Q: What surface does this antibody Fv cover on its target, an N-acetyltransferase domain-containing protein from Deinococcus?

The target sequence is: MYVGFLASTQGGEVVAGAGLLVLEWGPSRGDPQPYRARVVNIWTHPDWRRQGLAREGVLACLDAARQRGVTRLSLGTTAAAQGLYASLGFRGSATEMTLVL

The starting Fv is: VH: DVQLQESGPSLVKPSQTLSLTCSVTGDVIKWSAWSWIRKFPGNRLEYMGYVRFNGTTDYNPSLKSRISITRDTSKNQYYLDLNSVTTEDTATYYCANTLGQYWGQGTLVTVSA VL: DIVLTQSPATLSVTPGNSVSLSCRASQSVDDYLHWYQQKSHESPRLLIKYADDRMSGIPSRFSGSGSGTDFTLSINSVETEDFGMYFCQQNLYYPFTFGGGTKLEIK

This is the structural model for those sequences.
Amino acid sequence: MYVGFLASTQGGEVVAGAGLLVLEWGPSRGDPQPYRARVVNIWTHPDWRRQGLAREGVLACLDAARQRGVTRLSLGTTAAAQGLYASLGFRGSATEMTLVL
Amino acid sequence: DVQLQESGPSLVKPSQTLSLTCSVTGDVIKWSAWSWIRKFPGNRLEYMGYVRFNGTTDYNPSLKSRISITRDTSKNQYYLDLNSVTTEDTATYYCANTLGQYWGQGTLVTVSA
Amino acid sequence: DIVLTQSPATLSVTPGNSVSLSCRASQSVDDYLHWYQQKSHESPRLLIKYADDRMSGIPSRFSGSGSGTDFTLSINSVETEDFGMYFCQQNLYYPFTFGGGTKLEIK
Repeated sequence: MYVGFLASTQGGEVVAGAGLLVLEWGPSRGDPQPYRARVVNIWTHPDWRRQGLAREGVLACLDAARQRGVTRLSLGTTAAAQGLYASLGFRGSATEMTLVL
Repeated sequence: DVQLQESGPSLVKPSQTLSLTCSVTGDVIKWSAWSWIRKFPGNRLEYMGYVRFNGTTDYNPSLKSRISITRDTSKNQYYLDLNSVTTEDTATYYCANTLGQYWGQGTLVTVSA
Repeated sequence: DIVLTQSPATLSVTPGNSVSLSCRASQSVDDYLHWYQQKSHESPRLLIKYADDRMSGIPSRFSGSGSGTDFTLSINSVETEDFGMYFCQQNLYYPFTFGGGTKLEIK
């Protein structure tokens, strides 16, 4: 399930976005609820950067996850955004691996 | 082209609720978040809290259960309620967007018997 | 709470001279540090966002620098309209906090 958030001007120009991907993961040890979520598609139009929009988008995703009873979220980050996500309670992990085919 | 204006009483008695309104005009983006900030005598500024575009809030822990920030999107207004005030709540109250780009003119509220 | 310490508390300067105002954070705020000017009987005015990003309409004599815990606002060739209070503010960690201010006054 995907939940998207878009910020726009009154004229209808889209300037920022955030997304929450909710996955049925199945119950796990220490976490009986079956859902996990990933914050995805955090972006801000270049002319609107450095105005706090990424923070508001991520917070909206966290609220949407809480309303659905999700207790575990992840995201990918750039080096420049790590401080913001850490301030919101995200912690890095060395155990995630990826493969490009 | 965004303007904010505070309105409400200038004098409140101790133990009462301080209630202020911020009226917003102009072109704002949908994700705008709106803040209340106060300046005490002696030039100390305190960030009181803000309301996000989805209606959720963050409050300064120092104000805990005394503060409520709400909004009416149909009127482009947002509101501060501060309960159980004391003389220590005497300050100039500002509304602003959370980015700090736009500020109201400020309203002095005196808490006095 | 993150404490922002501004120094000096008062800075006296002759117009035409340059000054630097200091803001030190009790822990790293990365570049989430903003500078405001407040003149008597006016609302705060955002000068510099994100440590070094001067707001549109702010004169180029204002500049910001720093990251982490140590930040500086520089005013080259101070003009008479620059006198007033200057505050730093952080918005990385909630609650957001302000520094105690630096008063810039005529010598």

A: The heavy chain covers a largely nonpolar patch where strands meet a helix, plus that helix's acidic residues. The light chain covers a neighboring loop and helical surface bearing arginines. All structures and outcomes here come from calculation, not experiment. H: and L: mark antibody residues, numbered sequentially along each chain; target residues have no prefix.

Q: What does H:W31L + L:L92Y do?

A: H:Trp31 nestles among Phe5, Ala7, Ala16, Leu53 and Gly57 and hydrogen-bonds to the Leu6 backbone; the L:Leu92 backbone bonds to Arg55 and Ser87. The pair comes out far behind in the prediction, with no reliable placement. Leucine probably underfills the tryptophan's pocket, though either swap could contribute.

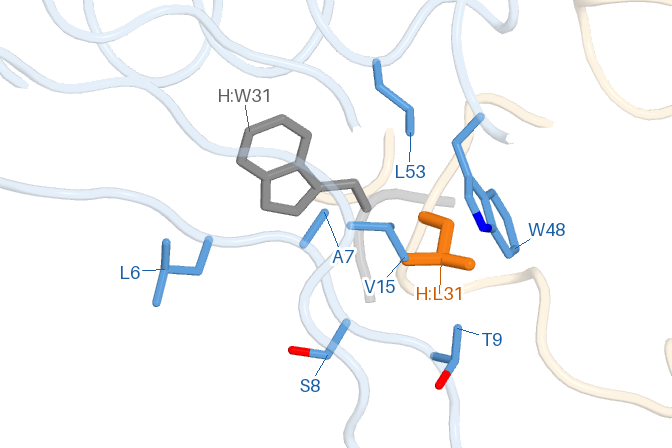
H:W31L near Leu6, Ala7 and Leu53, with the old side chain gray, the new orange and target residues blue. The close-ups each come from a single predicted structure, whose polar contacts are dashed; only those that persist from model to model count as bonds in the text.

Q: And H:I29L + H:T56G + L:F96W?

A: H:Ile29 touches Ser8, Thr9, Trp48 and Leu53, H:Thr56 grazes Asp63, and L:Phe96 lies against Arg55. The calculation favors this step, making it the running best. The replacements keep those contacts, while H:Arg52 gains a salt bridge to Asp63 and a backbone bond to Arg55 passes from L:Leu92 to L:Asn91. The benefit may be indirect.

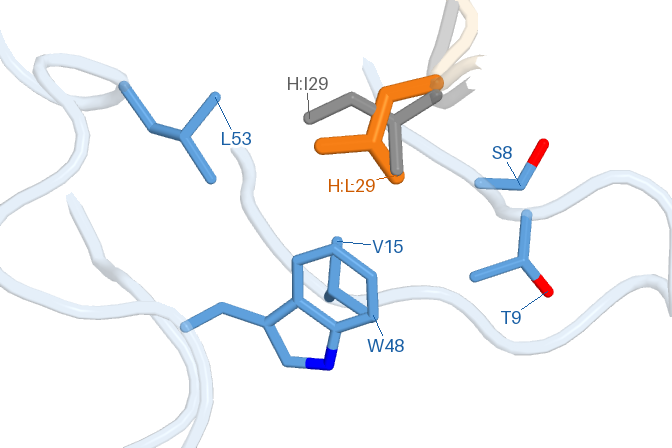
H:I29L beside Ser8, Thr9, Trp48 and Leu53.

Q: What about H:W31L + H:A33S + L:Y32V + L:L92E?

A: H:Trp31 fills its pocket, H:Ala33 brushes Glu56, L:Tyr32 meets Leu84, and L:Leu92 holds Ser87. The set is strongly disfavored by the calculation. No convincing complex emerges, and losing the large indole ring is again a plausible cause.

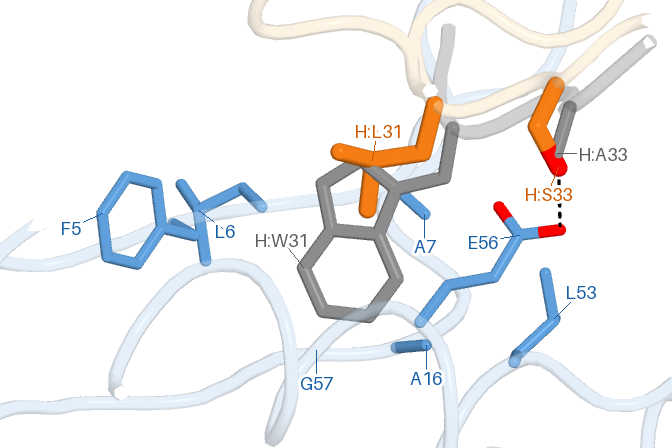
H:W31L + H:A33S near Phe5, Leu53 and Glu56.

Q: How does H:L29I + H:A33T + L:Y32E + L:L92M fare?

A: H:Leu29 sits by Trp48 and Leu53; the others meet Glu56, Leu84 and Ser87, respectively. It comes out behind in the prediction. H:Ile29 keeps the same neighbors, H:Thr33 presses on Glu56, L:Glu32 pairs with Arg55, and L:Met92 adds Gly83. However, L:Trp96 leaves Arg55, so the new contacts may displace more useful aromatic packing.

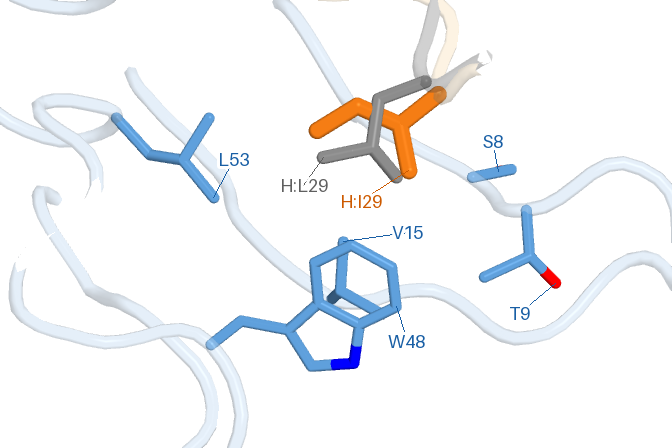
H:L29I beside Thr9, Trp48 and Leu53.

Q: What happens with H:L29N + H:N54D?

A: H:Leu29 rests against Trp48 and Leu53, and H:Asn54 hydrogen-bonds to Asp63. This is computed to be very unfavorable, and the modelled arrangement is uncertain. Aspartate would face Asp63 with a like charge and no side-chain donor, a likely liability that the pair does not isolate.

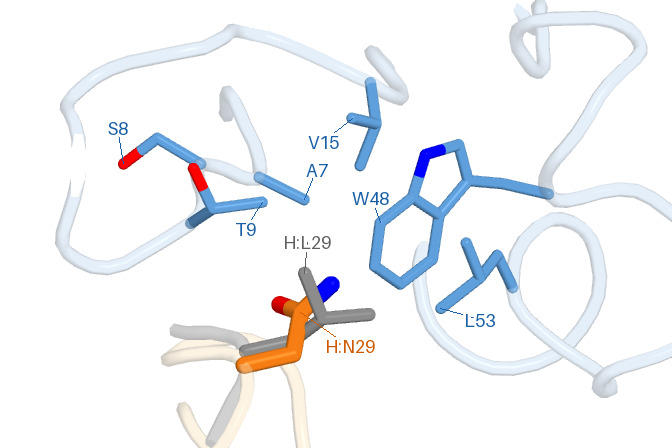
H:L29N, overlaid on the earlier design's pose, near Trp48 and Leu53.

Q: And H:A33N + H:F53Y + H:G56K + L:K49Q?

A: H:Ala33 and H:Gly56 skim Glu56 and Asp63, H:Phe53 covers Glu56 and Ala60, and framework L:Lys49 bonds to the Arg50 backbone. The calculation disfavors the combination. H:Asn33 bonds to Glu56 and H:Lys56 reaches Asp63, but H:Tyr53 and L:Gln49 hardly engage, and H:Leu29 loses Thr9 and Leu53. Added polar contacts apparently cannot repay the lost packing.

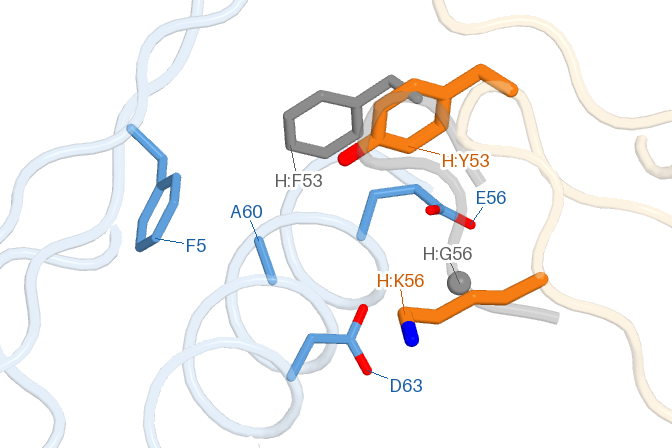
H:F53Y + H:G56K near Glu56, Ala60 and Asp63.

Q: What about H:R52K + H:L99V?

A: H:Arg52 lies along Glu56 and Leu59 and bridges to Asp63; H:Leu99 touches Gln51. The prediction puts this far behind, without a dependable pose. Both swaps preserve chemical character but shorten the side chain, so reach may matter, as may arginine's broad charged tip.

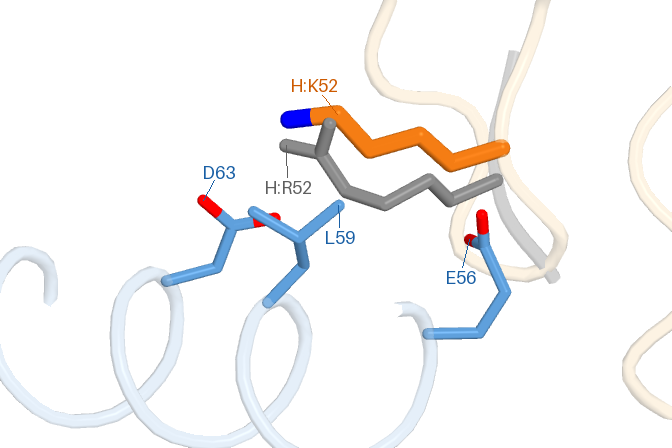
H:R52K beside Glu56, Leu59 and Asp63.

Q: How about H:L99F + L:D31E?

A: H:Leu99 contacts Gln51, and L:Asp31 forms a salt bridge with Arg50. The result is about level in the prediction, so the running best stays. H:Phe99 adds packing against Arg50, while L:Glu31 loses the bridge and L:Tyr50 its bond to Gly52. Gains and losses may cancel.

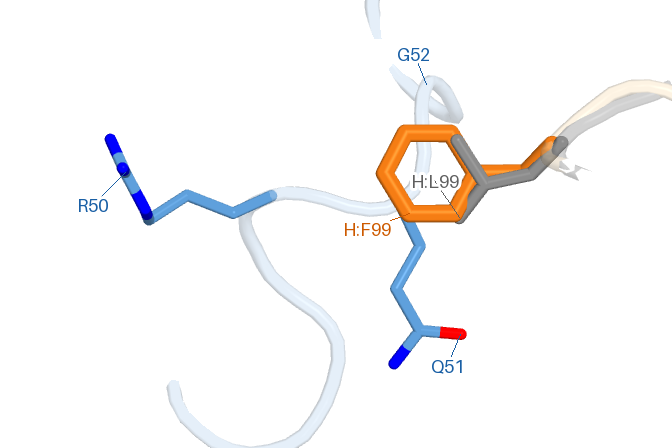
H:L99F beside Arg50, Gln51 and Gly52.

Q: What does H:R52L + H:N54Q + L:Y50S + L:Y93T do?

A: H:Arg52 and H:Asn54 engage Asp63, L:Tyr50 holds Arg50 and Gly52, and L:Tyr93 leans on Ser87. This step is heavily disfavored by the calculation. No trustworthy pose remains, perhaps because both chains give up contacts at once.

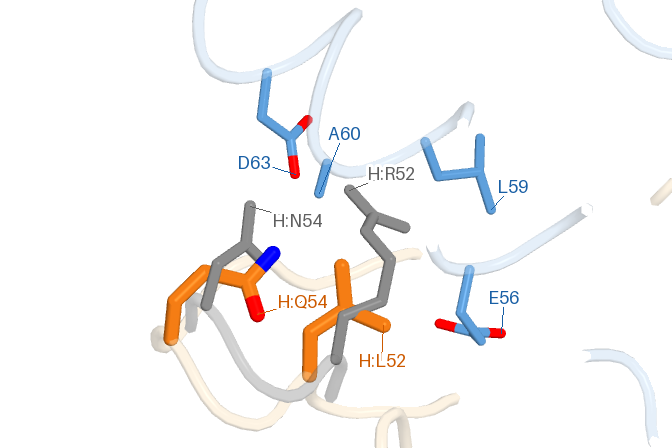
H:R52L + H:N54Q, overlaid on the earlier design's pose, near Leu59 and Asp63.

Q: And H:A33I + H:T98R + L:Y32N?

A: H:Ala33 grazes Glu56, H:Thr98 has no consistent partner, and L:Tyr32 rests on Leu84. The set is computed to be unfavorable. H:Ile33 meets Glu56 and H:Arg98 meets Gly52, but L:Asn32 loses touch. Crowding near the helix or the missing aromatic contact could be responsible.

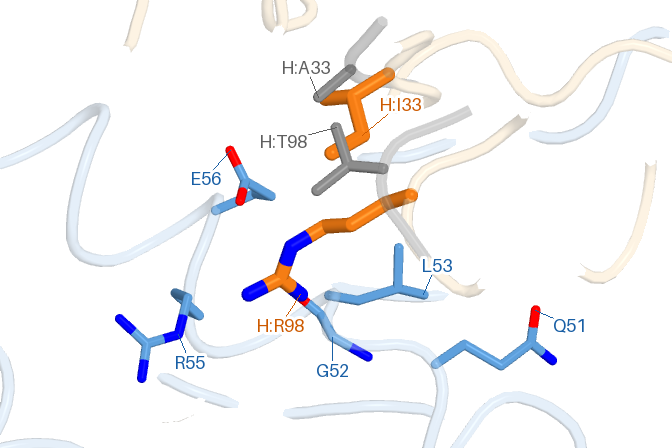
H:T98R + H:A33I near Gly52 and Glu56.

Q: What comes of H:K30T + L:W96F?

A: H:Lys30 only brushes Leu6 and Ser8, and L:Trp96 lies against Arg55. The pair comes out ahead in the prediction and becomes the running best. H:Thr30 hydrogen-bonds to the Ser8 backbone through both its backbone and its hydroxyl. L:Phe96 keeps Arg55, and L:Leu92 regains its bond there. Threonine's short polar side chain plausibly suits a strand edge, though the credit cannot be divided.

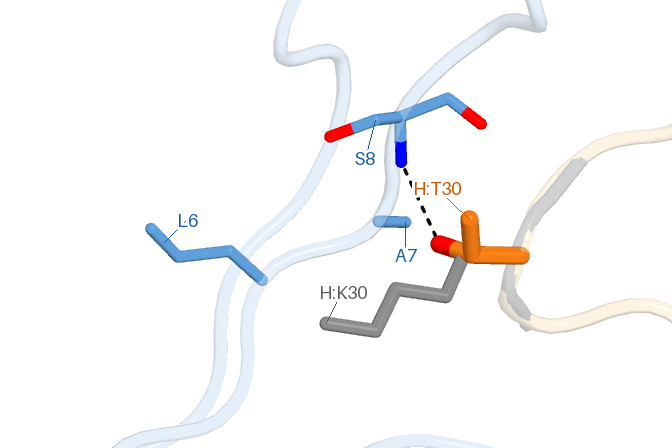
H:K30T beside Leu6, Ala7 and Ser8.

Q: What about H:T30S + H:W31F + H:N54L + H:Q101E?

A: H:Thr30, H:Trp31 and H:Asn54 bond to Ser8, Leu6 and Asp63, respectively; H:Gln101 skims Gln51. The calculation disfavors this step. H:Ser30 still bonds to the strand and H:Glu101 changes little, but H:Phe31 loses Ala16 through Ala18 and Leu53, and H:Leu54 trades Asp63 for Phe5 and Ala60. An emptier pocket and the lost Asp63 bond are likely costs.

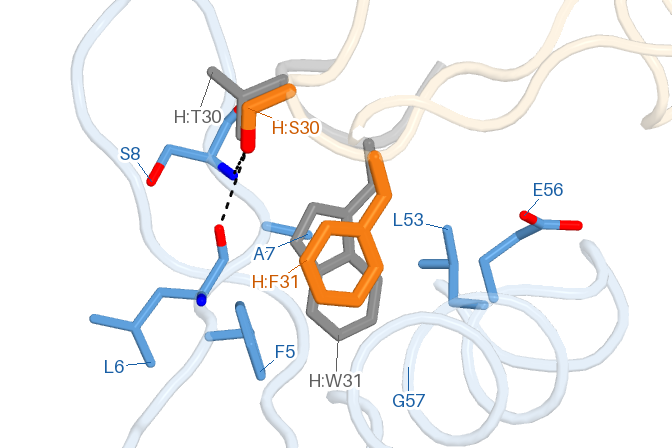
H:W31F + H:T30S near Phe5, Leu6 and Ser8.

Q: And H:L29M + H:Y50F + L:D53Y?

A: H:Leu29 touches Thr9, Val15, Trp48 and Leu53, H:Tyr50 grazes the helix around Glu56, and L:Asp53 pairs with Arg50. The variant falls behind in the prediction. H:Met29 retains only Trp48 and Leu53, H:Phe50 hardly reaches Glu56, and L:Tyr53 rests against Arg50. Packing may be a poor substitute for charge pairing there.

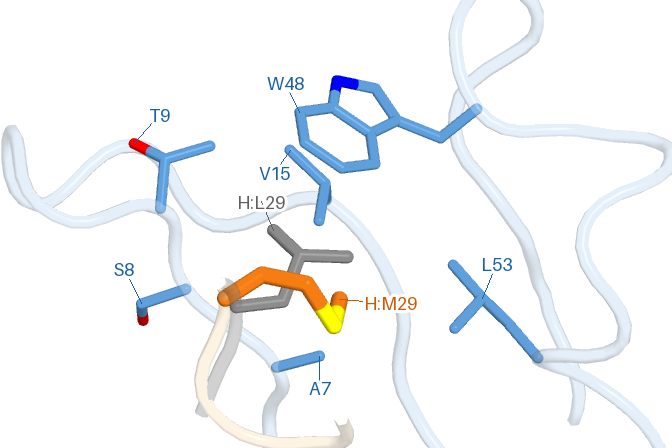
H:L29M near Val15, Trp48 and Leu53.

Q: How does H:N54H + L:Y50E + L:N91E + L:Y94D fare?

A: H:Asn54 bonds to Asp63, L:Tyr50 holds Arg50 and Gly52, and L:Asn91 and L:Tyr94 brush Arg55. It is computed to be very unfavorable. L:Glu50 and L:Asp94 bridge to Arg50 and Arg55, L:Glu91 finds no steady partner, and H:His54 shifts to Phe5. Losing the Asp63 and Gly52 hydrogen bonds and L:Asp31's bridge may outweigh the new pairs, and the clustered acids may repel each other.

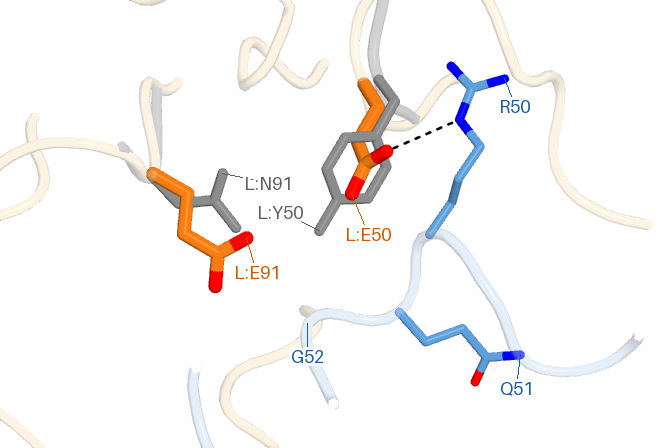
L:Y50E + L:N91E shown with Arg50, Gln51 and Gly52.

Q: What happens with H:G26L + L:K49A + L:Y94F?

A: H:Gly26 and L:Tyr94 lightly touch Gln10 and Arg55, while L:Lys49 bonds to the Arg50 backbone. The calculation finds little difference, and the running best is unchanged. H:Leu26 settles against Gln10, L:Ala49 nearly releases Arg50, and L:Phe94 stays peripheral. The lysine may be dispensable, or new contacts, including H:Val28 on Trp48, may compensate.

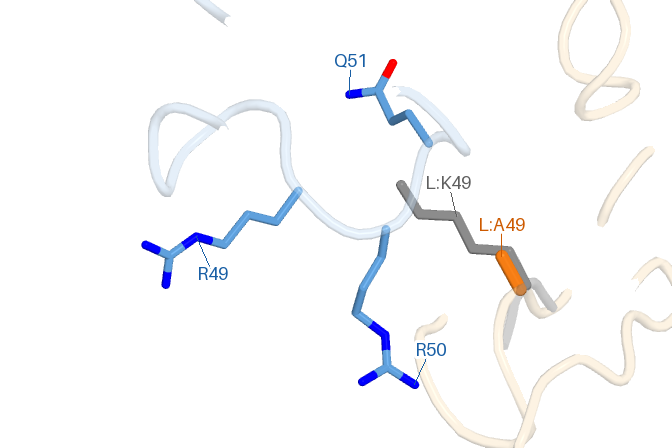
L:K49A near Arg49, Arg50 and Gln51.

Q: And H:W31Y + H:F53N?

A: H:Trp31 occupies its pocket, and H:Phe53 covers Phe5, Glu56 and Ala60. This lands far behind in the prediction, with no credible docking. Smaller, more polar residues probably match this largely nonpolar surface poorly.

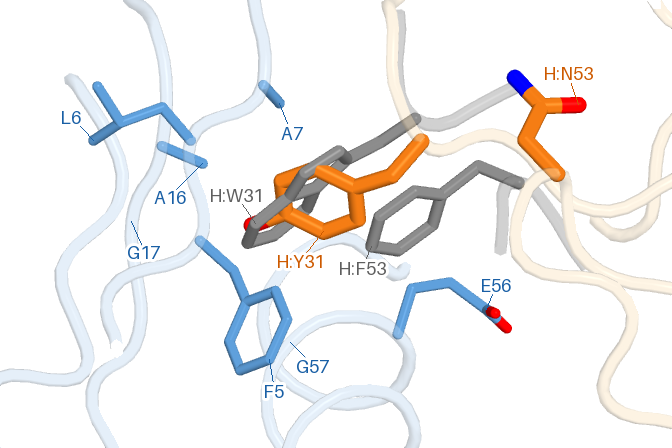
H:W31Y + H:F53N near Phe5, Ala16 and Glu56.

Q: What about H:L29N + H:A33G + L:D53E + L:N91S?

A: H:Leu29 sits among Thr9, Val15, Trp48 and Leu53, L:Asp53 bridges to Arg50, and H:Ala33 and L:Asn91 skim Glu56 and Arg55. Favored by the calculation, this becomes the running best. H:Asn29 keeps only Trp48, H:Gly33 has no steady contact, and the light-chain replacements keep their partners. Nearby, H:Val28 meets Trp48 and H:Tyr50 hydrogen-bonds to Glu56. Removing alanine's methyl may make room for that bond. Since H:Asn29 is tolerated here, H:N54D looks the likelier problem in their earlier pairing.

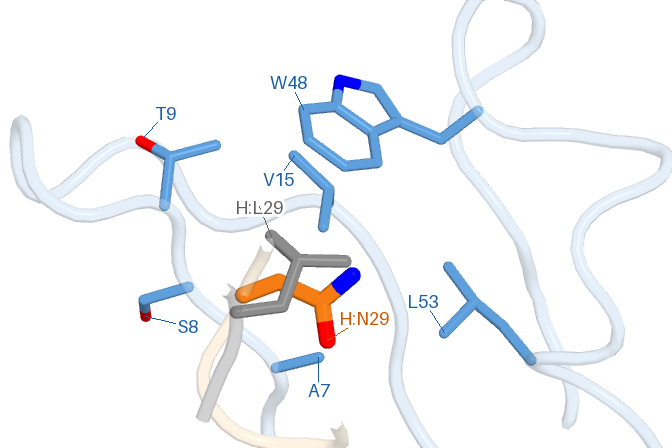
H:L29N near Thr9, Trp48 and Leu53.

Q: How about H:G26K + H:Y50F + L:L92M?

A: H:Gly26 has no regular partner, H:Tyr50 bonds to Glu56, and the L:Leu92 backbone bonds to Arg55 and Ser87. The calculation strongly disfavors it. H:Lys26 grazes Gln10 and L:Met92 keeps its bonds while adding Gly83, but H:Phe50 cannot bond to Glu56, and L:Lys49 loses its packing against Arg50. The missing hydroxyl is a plausible cause, though not an isolated one.

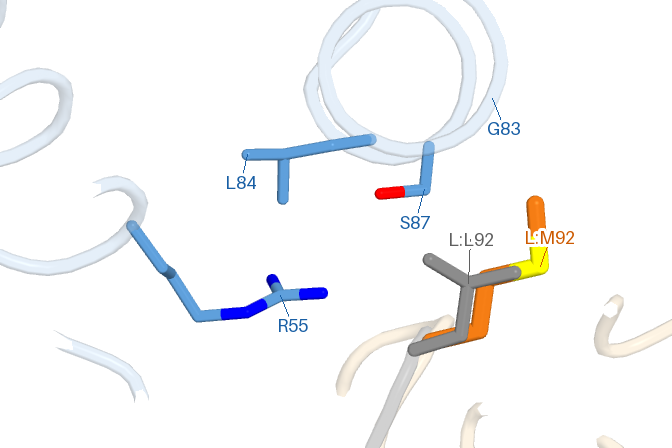
L:L92M near Arg55, Gly83 and Ser87.

Q: Which design ranks highest overall?

A: The one carrying H:I29N + H:K30T + H:A33G + H:T56G + L:D53E + L:N91S. It comes out far ahead of the start in the prediction, with a confidently modelled interface.

Its sequence is: VH: DVQLQESGPSLVKPSQTLSLTCSVTGDVNTWSGWSWIRKFPGNRLEYMGYVRFNGGTDYNPSLKSRISITRDTSKNQYYLDLNSVTTEDTATYYCANTLGQYWGQGTLVTVSA VL: DIVLTQSPATLSVTPGNSVSLSCRASQSVDDYLHWYQQKSHESPRLLIKYADERMSGIPSRFSGSGSGTDFTLSINSVETEDFGMYFCQQSLYYPFTFGGGTKLEIK

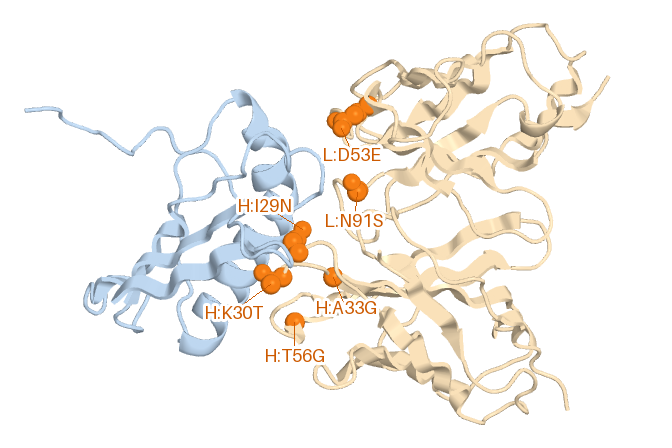
The whole complex, with the target pale blue, the binder pale orange and side chains that differ from the start as orange spheres.

Q: What does this target want from a binder?

A: The predictions favor tryptophan at H:31, filling the pocket between strands and helix, with H:Thr30 bonding to Ser8 and H:Phe53 covering Phe5 and Ala60. The helix's acids suit donors and positive charge: H:Tyr50 for Glu56, and H:Arg52 and H:Asn54 for Asp63, with a tiny residue at H:33. Around Arg50, they favor acids at L:31, L:52 and L:53 alongside L:Tyr50, while L:Tyr32, L:Leu92, L:Tyr93 and L:Phe96 supply packing across Leu84, Ser87 and Arg55.

Because the swaps come in groups, individual preferences remain inferences. The calculation disfavors sets that shrink H:Trp31, enlarge H:33, replace H:Arg52 or H:Asn54, remove the H:Tyr50 hydroxyl, or exchange light-chain tyrosines for extra acids.